Biochemist: The target is a DUF971 domain-containing protein from a Blastocatellia bacterium: MNAHAAVRPRAIKKIGASELHILWSDGHTSIYRASYLRRHCRCALCVDEWTGRPLLAPEAIPDDLTIVSVELVGQYALHFQWSDGHSTGIYPFAQLRALCPCEQCAGASSSHAPLT

The starting design is a 69-residue minibinder: SLEDFVNDPENQKLHIRVVNRLNKIKHDVEQYGEEHGEDTSGIVSLIELIIKILHRIFDLFTKYKIEDQ

Predicted starting complex, target first:
């Protein structure tokens, strides 16, 4: 069972120039920095569609990146304009919920990366 | 119905896939123009218009709002 499959936003807030806050239907609140989301872009310019190979060097993304604009794509995704000029990223809500960087969510993800 | 169409998860996935493909084509056309000294702005603008139209079709029934603070 995928814990993120049925989650929908209740509120989406752009806070200042660099943060996006989403309150989810499961009661969880996710706080994303712009640079974090930009580094996880999965558009066809950032990830090779056929091989899955990353085309984006995360270190090329400045920590002070800003959100120029954010808009809804239907009722199921967000589209961002970033201050580096990149504007092709579409992030489905399921992807955003899975990317939540909080300690609880990040801890659950790291359990799949054993040191052995 | 049109509302049923845009709310179908498979059509939503297709929408995103098509836009990703169109943006890749746009980028490749721009790169070709830069490498060969050719003006590709007309083709690029057409691709951008197609993407805009696709987004507008899928936005017809959107009920969420984004708060800017």
């Amino acid at each position: 069972m995928n814990a993120h499959a049925a989650v929908r936003p209740r509120a989406i807030k752009k806070i200042g120039a660099s943060e996006l806050h989403i309150l989810w239907s499961d009661g969880h609140t996710s706080i994303y920095r712009a640079s974090y989301l930009r580094r996880h872009c999965r558009c066809a310019l950032c990830v090779d569609e056929w091989t899955g190979r990353p085309l984006l060097a995360p270190e090329a993304i400045p920590d002070d990146l800003t959100i120029v604009s954010v808009e809804l794509v239907g009722q199921y995704a967000l589209h961002f304009q970033w201050s580096d000029g990149h504007s092709t990223g579409i992030y489905p809500f399921a992807q955003l919920r899975a990317l939540c960087p909080c300690e609880q969510c990040a801890g659950a993800s790291s359990s799949h990366a054993p040191l052995t | 119905s049109l509302e049923d169409f845009v709310n179908d998860p498979e059509n939503q996935k297709l929408h995103i896939r098509v836009v990703n493909r169109l943006n890749k084509i746009k980028h490749d056309v721009e790169q070709y123009g830069e490498e060969h000294g050719e003006d590709t702005s007309g083709i690029v603008s057409l691709i951008e218009l197609i993407i805009k139209i696709l987004h507008r079709i899928f936005d017809l029934f959107t009920k969420y709002k984004i708060e800017d603070q």

Where do they meet?

Structural biologist: The binder's second helix lies across target Y76, I90 and P92 and reaches L45 and E49. Its third helix and the following loop meet target L72 to Q75, and its tail pairs with the target strand from I12 to I15. These structures and all shifts in binding are computed, not measured.

Biochemist: Take H27N with E67V. Binder H27 touches target L45, while E67 makes backbone hydrogen bonds with target I12 and K14 and rests against K13. Would the binder bind better or worse?

Structural biologist: Neither, the prediction is similar, so the starting design remains our template, the best so far. Both new residues keep those contacts, probably because strand pairing uses the backbone, which valine also offers.

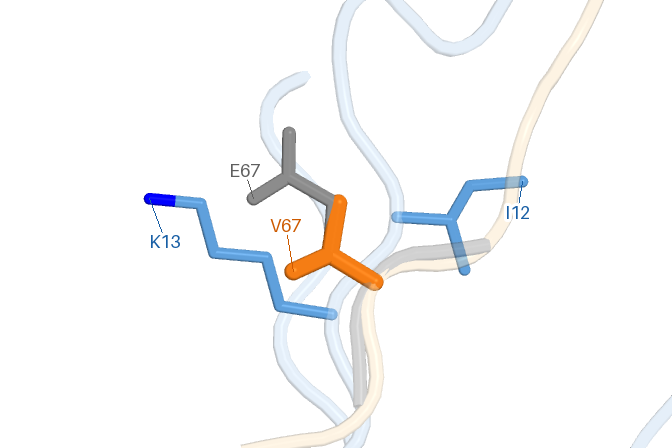
E67V beside target I12 and K13, with the old side chain gray, the new one orange and target residues blue. Throughout, dashed lines are the polar contacts of just the one model drawn; only those that persist from model to model count as bonds in the text.

Biochemist: Binder Q12 touches target Y76, and R56 has no steady partner. Is Q12K with R56V likely to harm binding?

Structural biologist: Yes, likely harmful. The candidate cannot be placed reliably, so contacts offer no explanation. Lysine might sit poorly by Y76, or valine might weaken the third helix.

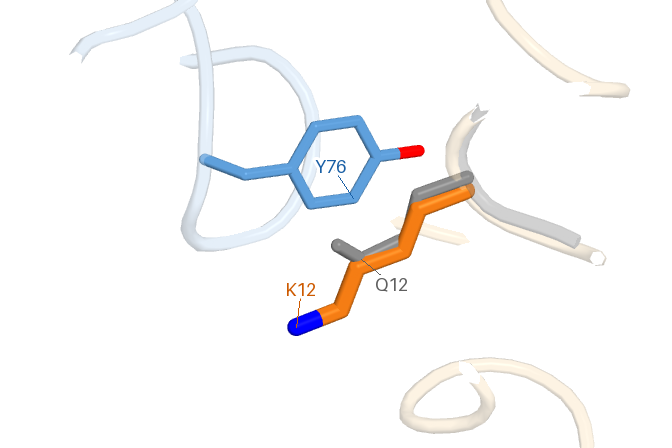
Q12K beside target Y76.

Biochemist: Binder I16 nestles against target Y76, I90 and P92, and E67 pairs with the target strand. If I introduce I16P and E67P, does binding go down?

Structural biologist: Yes, predicted binding drops sharply, and no dependable arrangement emerges. Proline lacks a backbone NH, so it could disrupt both the helix and the strand pairing.

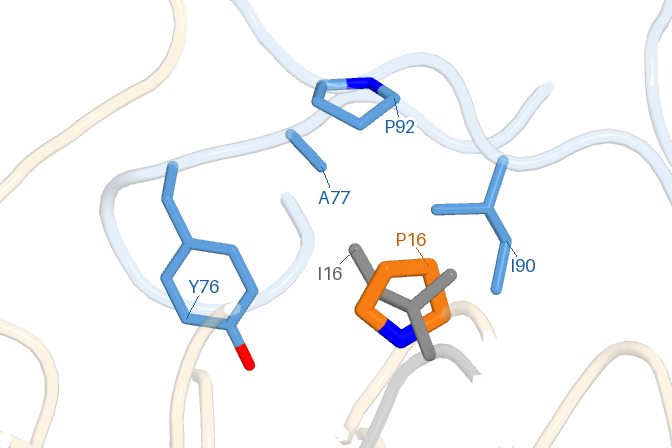
I16P laid onto the template's pose, with target Y76, A77, I90 and P92.

Biochemist: Binder N20 grazes target C43, A44 and T88, and R21 forms a salt bridge with target E49. With N20V and R21K, would binding get stronger?

Structural biologist: No, it is predicted to weaken, and the placement is uncertain. Lysine keeps the charge but may not match arginine's reach, though valine could equally be responsible.

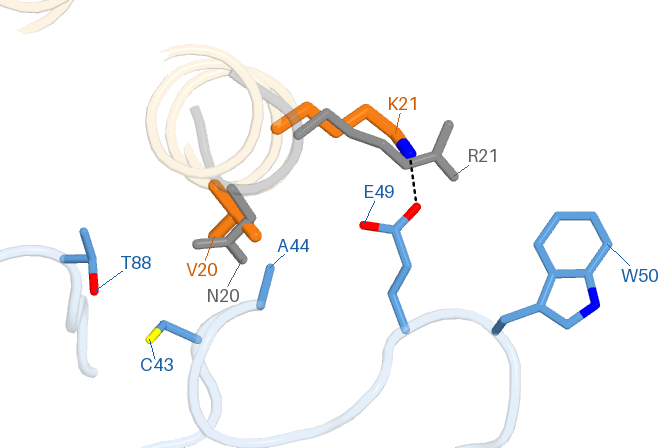
N20V and R21K with target C43, A44, E49, W50 and T88.

Biochemist: Now R21K, again at the E49 bridge, comes with F61I. Binder F61 hydrogen-bonds through its backbone to target Q75. Tell me if that compromises binding.

Structural biologist: Yes, modelled binding is compromised, with no trustworthy complex to inspect. R21K is common to both setbacks, which casts suspicion on it without isolating it.

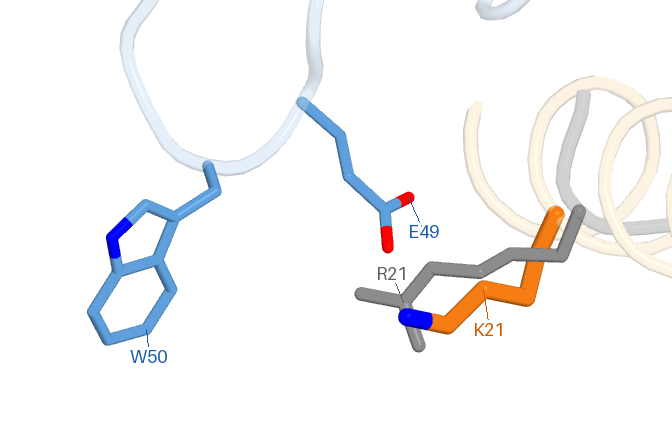
R21K beside target E49 and W50.

Biochemist: Binder K63 only brushes target Q75, and E67 lies against target K13. Better or worse after K63L and E67Y?

Structural biologist: Neither, by prediction. L63 settles against Q75, and Y67 keeps the backbone bonds and the K13 contact. Position 67 seems able to accept quite different side chains.

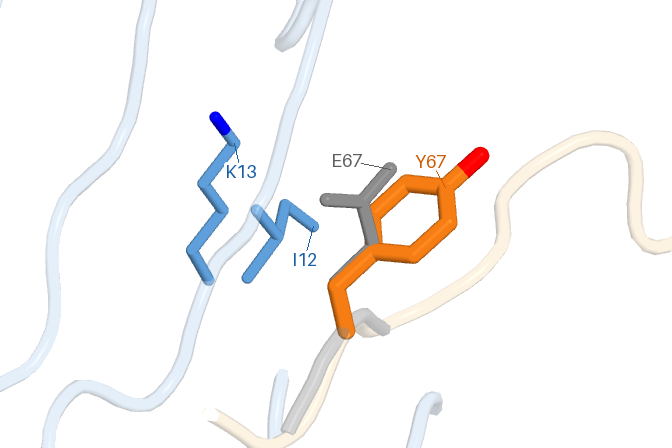
E67Y beside target I12 and K13.

Biochemist: Binder R21 bridges to target E49, and D59 hydrogen-bonds to the backbone of target G74. Are R21A and D59E likely to be harmful?

Structural biologist: Yes, likely harmful, and the binding geometry is unresolved. Alanine cannot form a salt bridge, and glutamate may be too long for the G74 bond. Either could account for it.

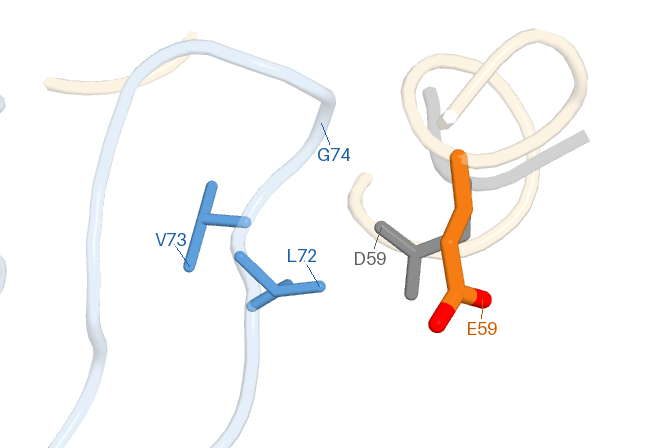
D59E with target L72, V73 and G74.

Biochemist: Binder I66 sits among target I12, V70, E71 and L72, next to the strand-pairing E67. If I introduce I66V and E67Y, does binding go down?

Structural biologist: No, it holds steady in the prediction. V66 retains only I12, and Y67 loses K13 while keeping its backbone bonds. The lost contacts don't explain that tolerance, although the intact pairing may.

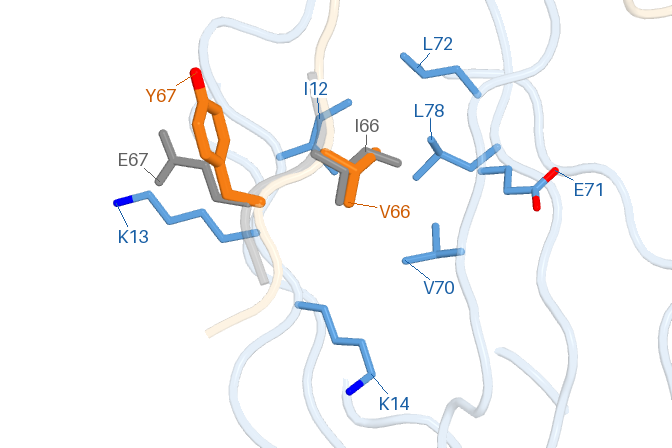
I66V and E67Y with target I12, K13, K14, V70, E71, L72 and L78.

Biochemist: Binder V19 rests on target I90, and N20 skims target C43, A44 and T88. Would V19I with N20K strengthen binding?

Structural biologist: No, it is expected to weaken instead. There is no reliable structure to read, but both replacements are larger and might crowd this face of the helix.

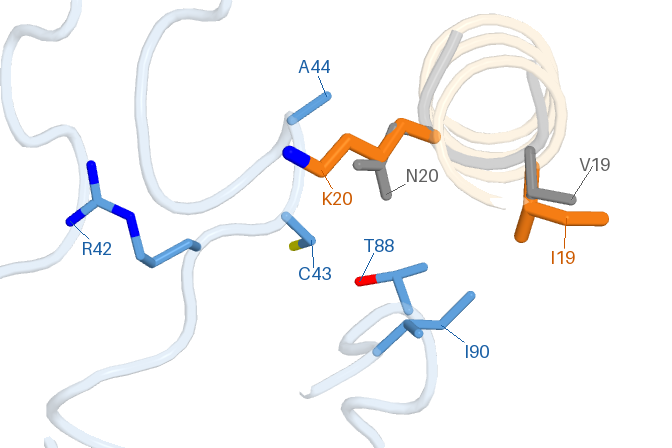
V19I and N20K with target R42, C43, A44, T88 and I90.

Biochemist: Binder D59 and T62 both hydrogen-bond to the backbone of target G74, and T62 also touches target Q75. Tell me if D59N with T62N compromises binding.

Structural biologist: It doesn't; it greatly strengthens predicted binding, and this becomes the template. N59 bonds to the backbones of both L72 and G74, while N62 lies against L72 and Q75. Unlike aspartate, asparagine can donate side-chain hydrogen bonds to carbonyls, and it brings no charge to bury. That plausibly helps, but the two changes share the credit.

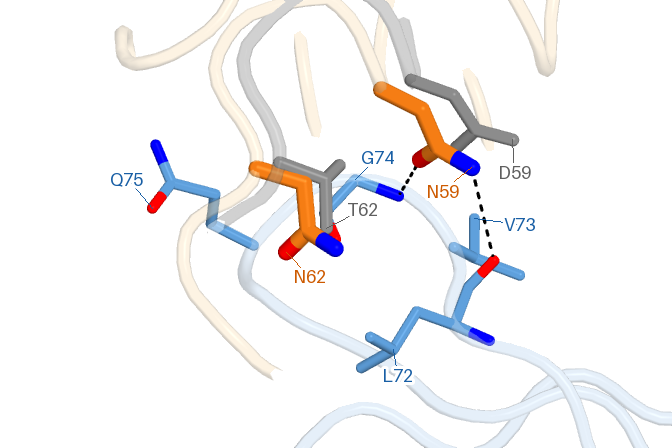
D59N and T62N with target L72, V73, G74 and Q75.

Biochemist: On that template, binder V19 touches target I90, and Y64 fits among target P9, L72, Q75 and F93. Better or worse after V19A and Y64V?

Structural biologist: Much worse, according to the model. A19 hardly reaches I90, and V64 trades the tyrosine's partners for target I12. Binder H15 picks up target V73, but shrinking both side chains probably leaves too much hydrophobic surface uncovered.

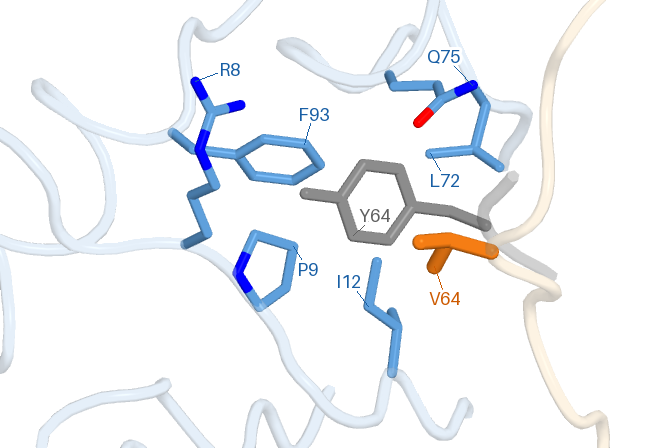
Y64V with target R8, P9, I12, L72, Q75 and F93.

Biochemist: Binder Q12 touches target Y76. H55 meets target V73 and, in this template, hydrogen-bonds to the backbone of target L72. Is Q12Y with H55F likely to be harmful?

Structural biologist: Yes, likely very harmful. Y12 still meets Y76, and F55 contacts target V73, H79 and I90 but loses the hydrogen bond. The added bulk may fit poorly, or may not repay the lost polar contact.

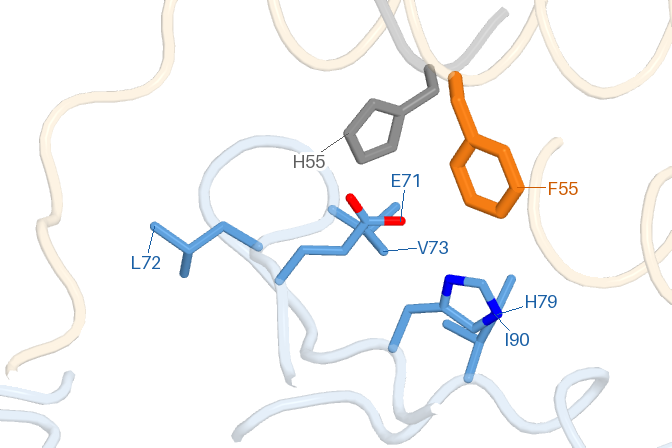
H55F with target E71, L72, V73, H79 and I90.

Biochemist: Binder F61 bonds through its backbone to target Q75, as E67 does to target I12 and K14. If I introduce F61D and E67D, does binding go down?

Structural biologist: Yes, the model has it dropping. Both aspartates keep those bonds, but binder N59 loses its bond to target L72 and leans against G74. Perhaps the loop shifts without phenylalanine, or aspartate's low strand propensity matters.

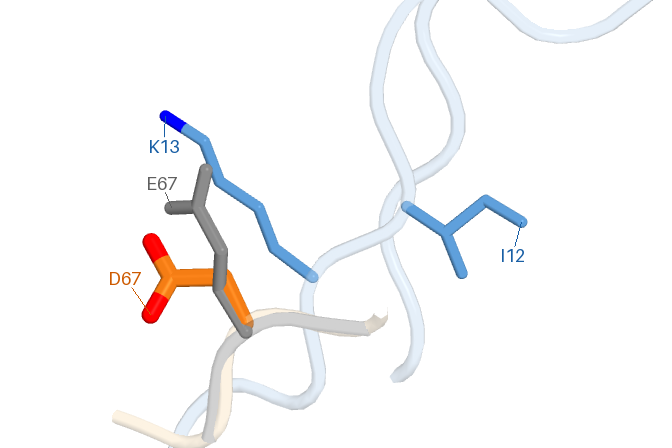
E67D beside target I12 and K13.

Biochemist: With Q12 against target Y76 and F61 bonded to target Q75, would a binder carrying Q12L and F61M bind more strongly?

Structural biologist: No, predicted binding weakens greatly, and the candidate finds no convincing position. Leucine removes a polar group and methionine an aromatic ring, but I can't tell which matters.

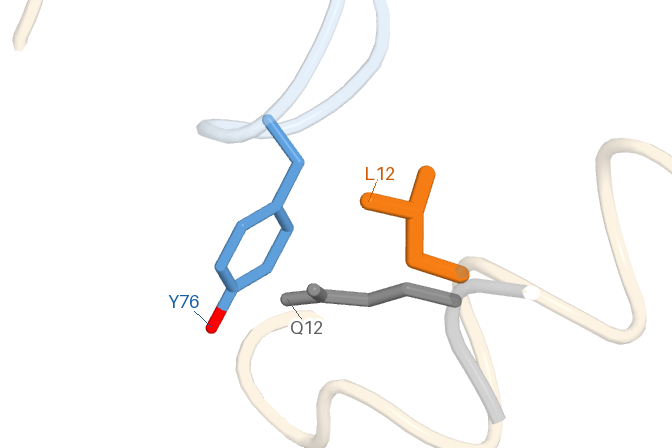
Q12L beside target Y76.

Biochemist: Binder Q12 touches target Y76, and D68 forms a salt bridge with target K14. Tell me if Q12N with D68Q compromises binding.

Structural biologist: It doesn't; modelled binding strengthens, and this is the new template. N12 stays against Y76 and adds a hydrogen bond to it through the binder's backbone. Q68 touches K14 without the salt bridge. The shorter residue at 12 may let the helix seat more closely, though Q68 could contribute too.

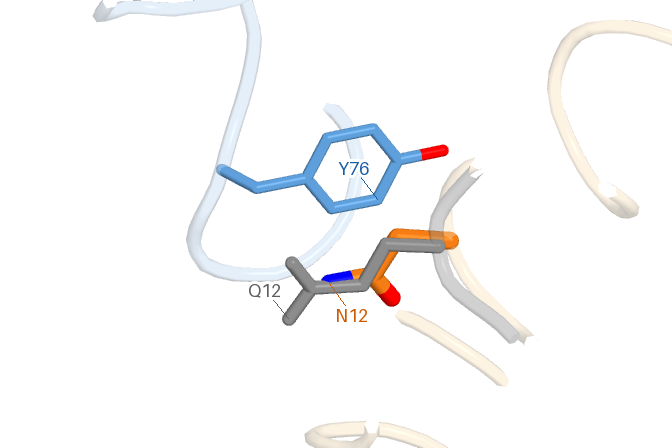
Q12N beside target Y76.

Biochemist: Binder K63 now has a backbone bond to target Q75 and sits near the like-charged target R8. I66 touches target I12, V70, E71 and L72. Better or worse after K63R and I66L?

Structural biologist: Worse, the prediction says. R63 keeps the Q75 bond and L66 keeps the same neighbours, so contacts don't explain it. Leucine lacks the beta branch of isoleucine and valine, which might matter beside a strand.

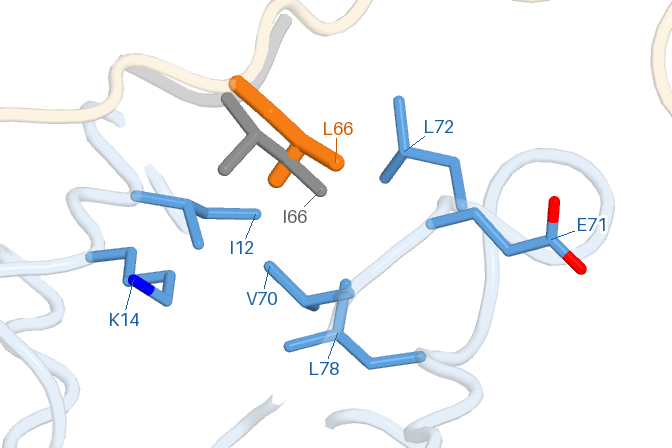
I66L with target I12, K14, V70, E71, L72 and L78.

Biochemist: Binder N12 and K63 make backbone bonds to target Y76 and Q75, respectively. Is N12Q with K63P likely to be harmful?

Structural biologist: Yes, likely very harmful. Q12 and P63 still touch those partners, and binder F58 gains contact with Y76, but both hydrogen bonds disappear. Their loss is a plausible cause, and proline may also distort the loop.

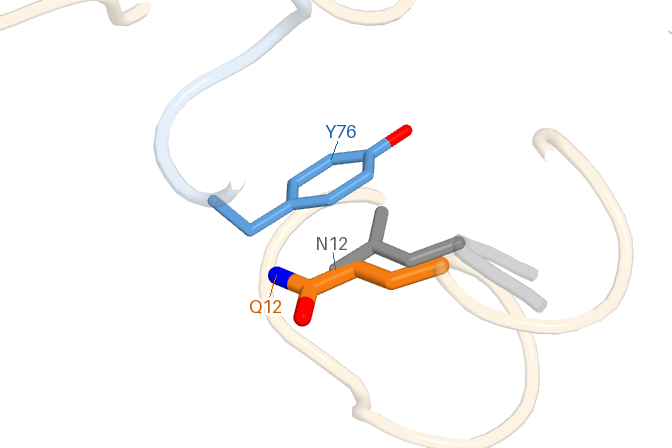
N12Q beside target Y76.

Biochemist: Binder N59 bonds to the backbones of target L72 and G74, and K65 lightly touches target I12 and L72. If I introduce N59I and K65Y, does binding go down?

Structural biologist: Yes, it falls steeply in the prediction, leaving no credible docked structure. Isoleucine's side chain cannot make asparagine's hydrogen bonds, though the tyrosine may share the blame.

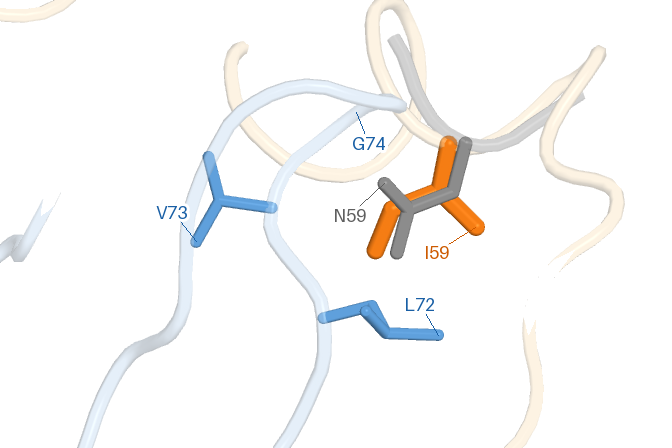
N59I with target L72, V73 and G74.

Biochemist: Which design comes out best overall?

Structural biologist: The one carrying Q12N, D59N, T62N and D68Q. Its modelled interface is confident, and it is predicted to bind far better than the start: SLEDFVNDPENNKLHIRVVNRLNKIKHDVEQYGEEHGEDTSGIVSLIELIIKILHRIFNLFNKYKIEQQ

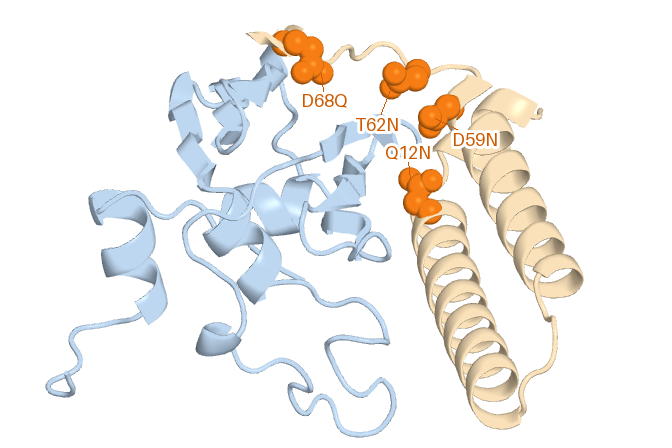
The final complex, with the target pale blue, the binder pale orange and side chains that differ from the start as orange spheres.

Biochemist: So what does this target want from a binder?

Structural biologist: The predictions favor neutral polar side chains along target L72 to Q75: asparagine at binder 59, bonding to the target backbone, with asparagine at 62 and histidine at 55. Beside target Y76, they favor a compact asparagine at 12, with H15 supplying another hydrogen bond.

They also favor keeping hydrophobic cover: binder I16 and V19 over target I90, Y64 among target P9, L72 and F93, and isoleucine or valine at 66 against target I12. Binder R21, opposite target E49, and F61 in the loop look worth retaining, since every candidate replacing either fares worse. The tail needs a backbone able to pair with the target strand, but position 67 accepts valine or tyrosine, and 68 can do without its charge.

Changes came in pairs, so each position's role is an inference. Still, the predictions argue against proline in the interface helix, loop or strand, against shrinking 19 and 64 together, and against trading the polar residues at 12, 55 or 59 for hydrophobic ones.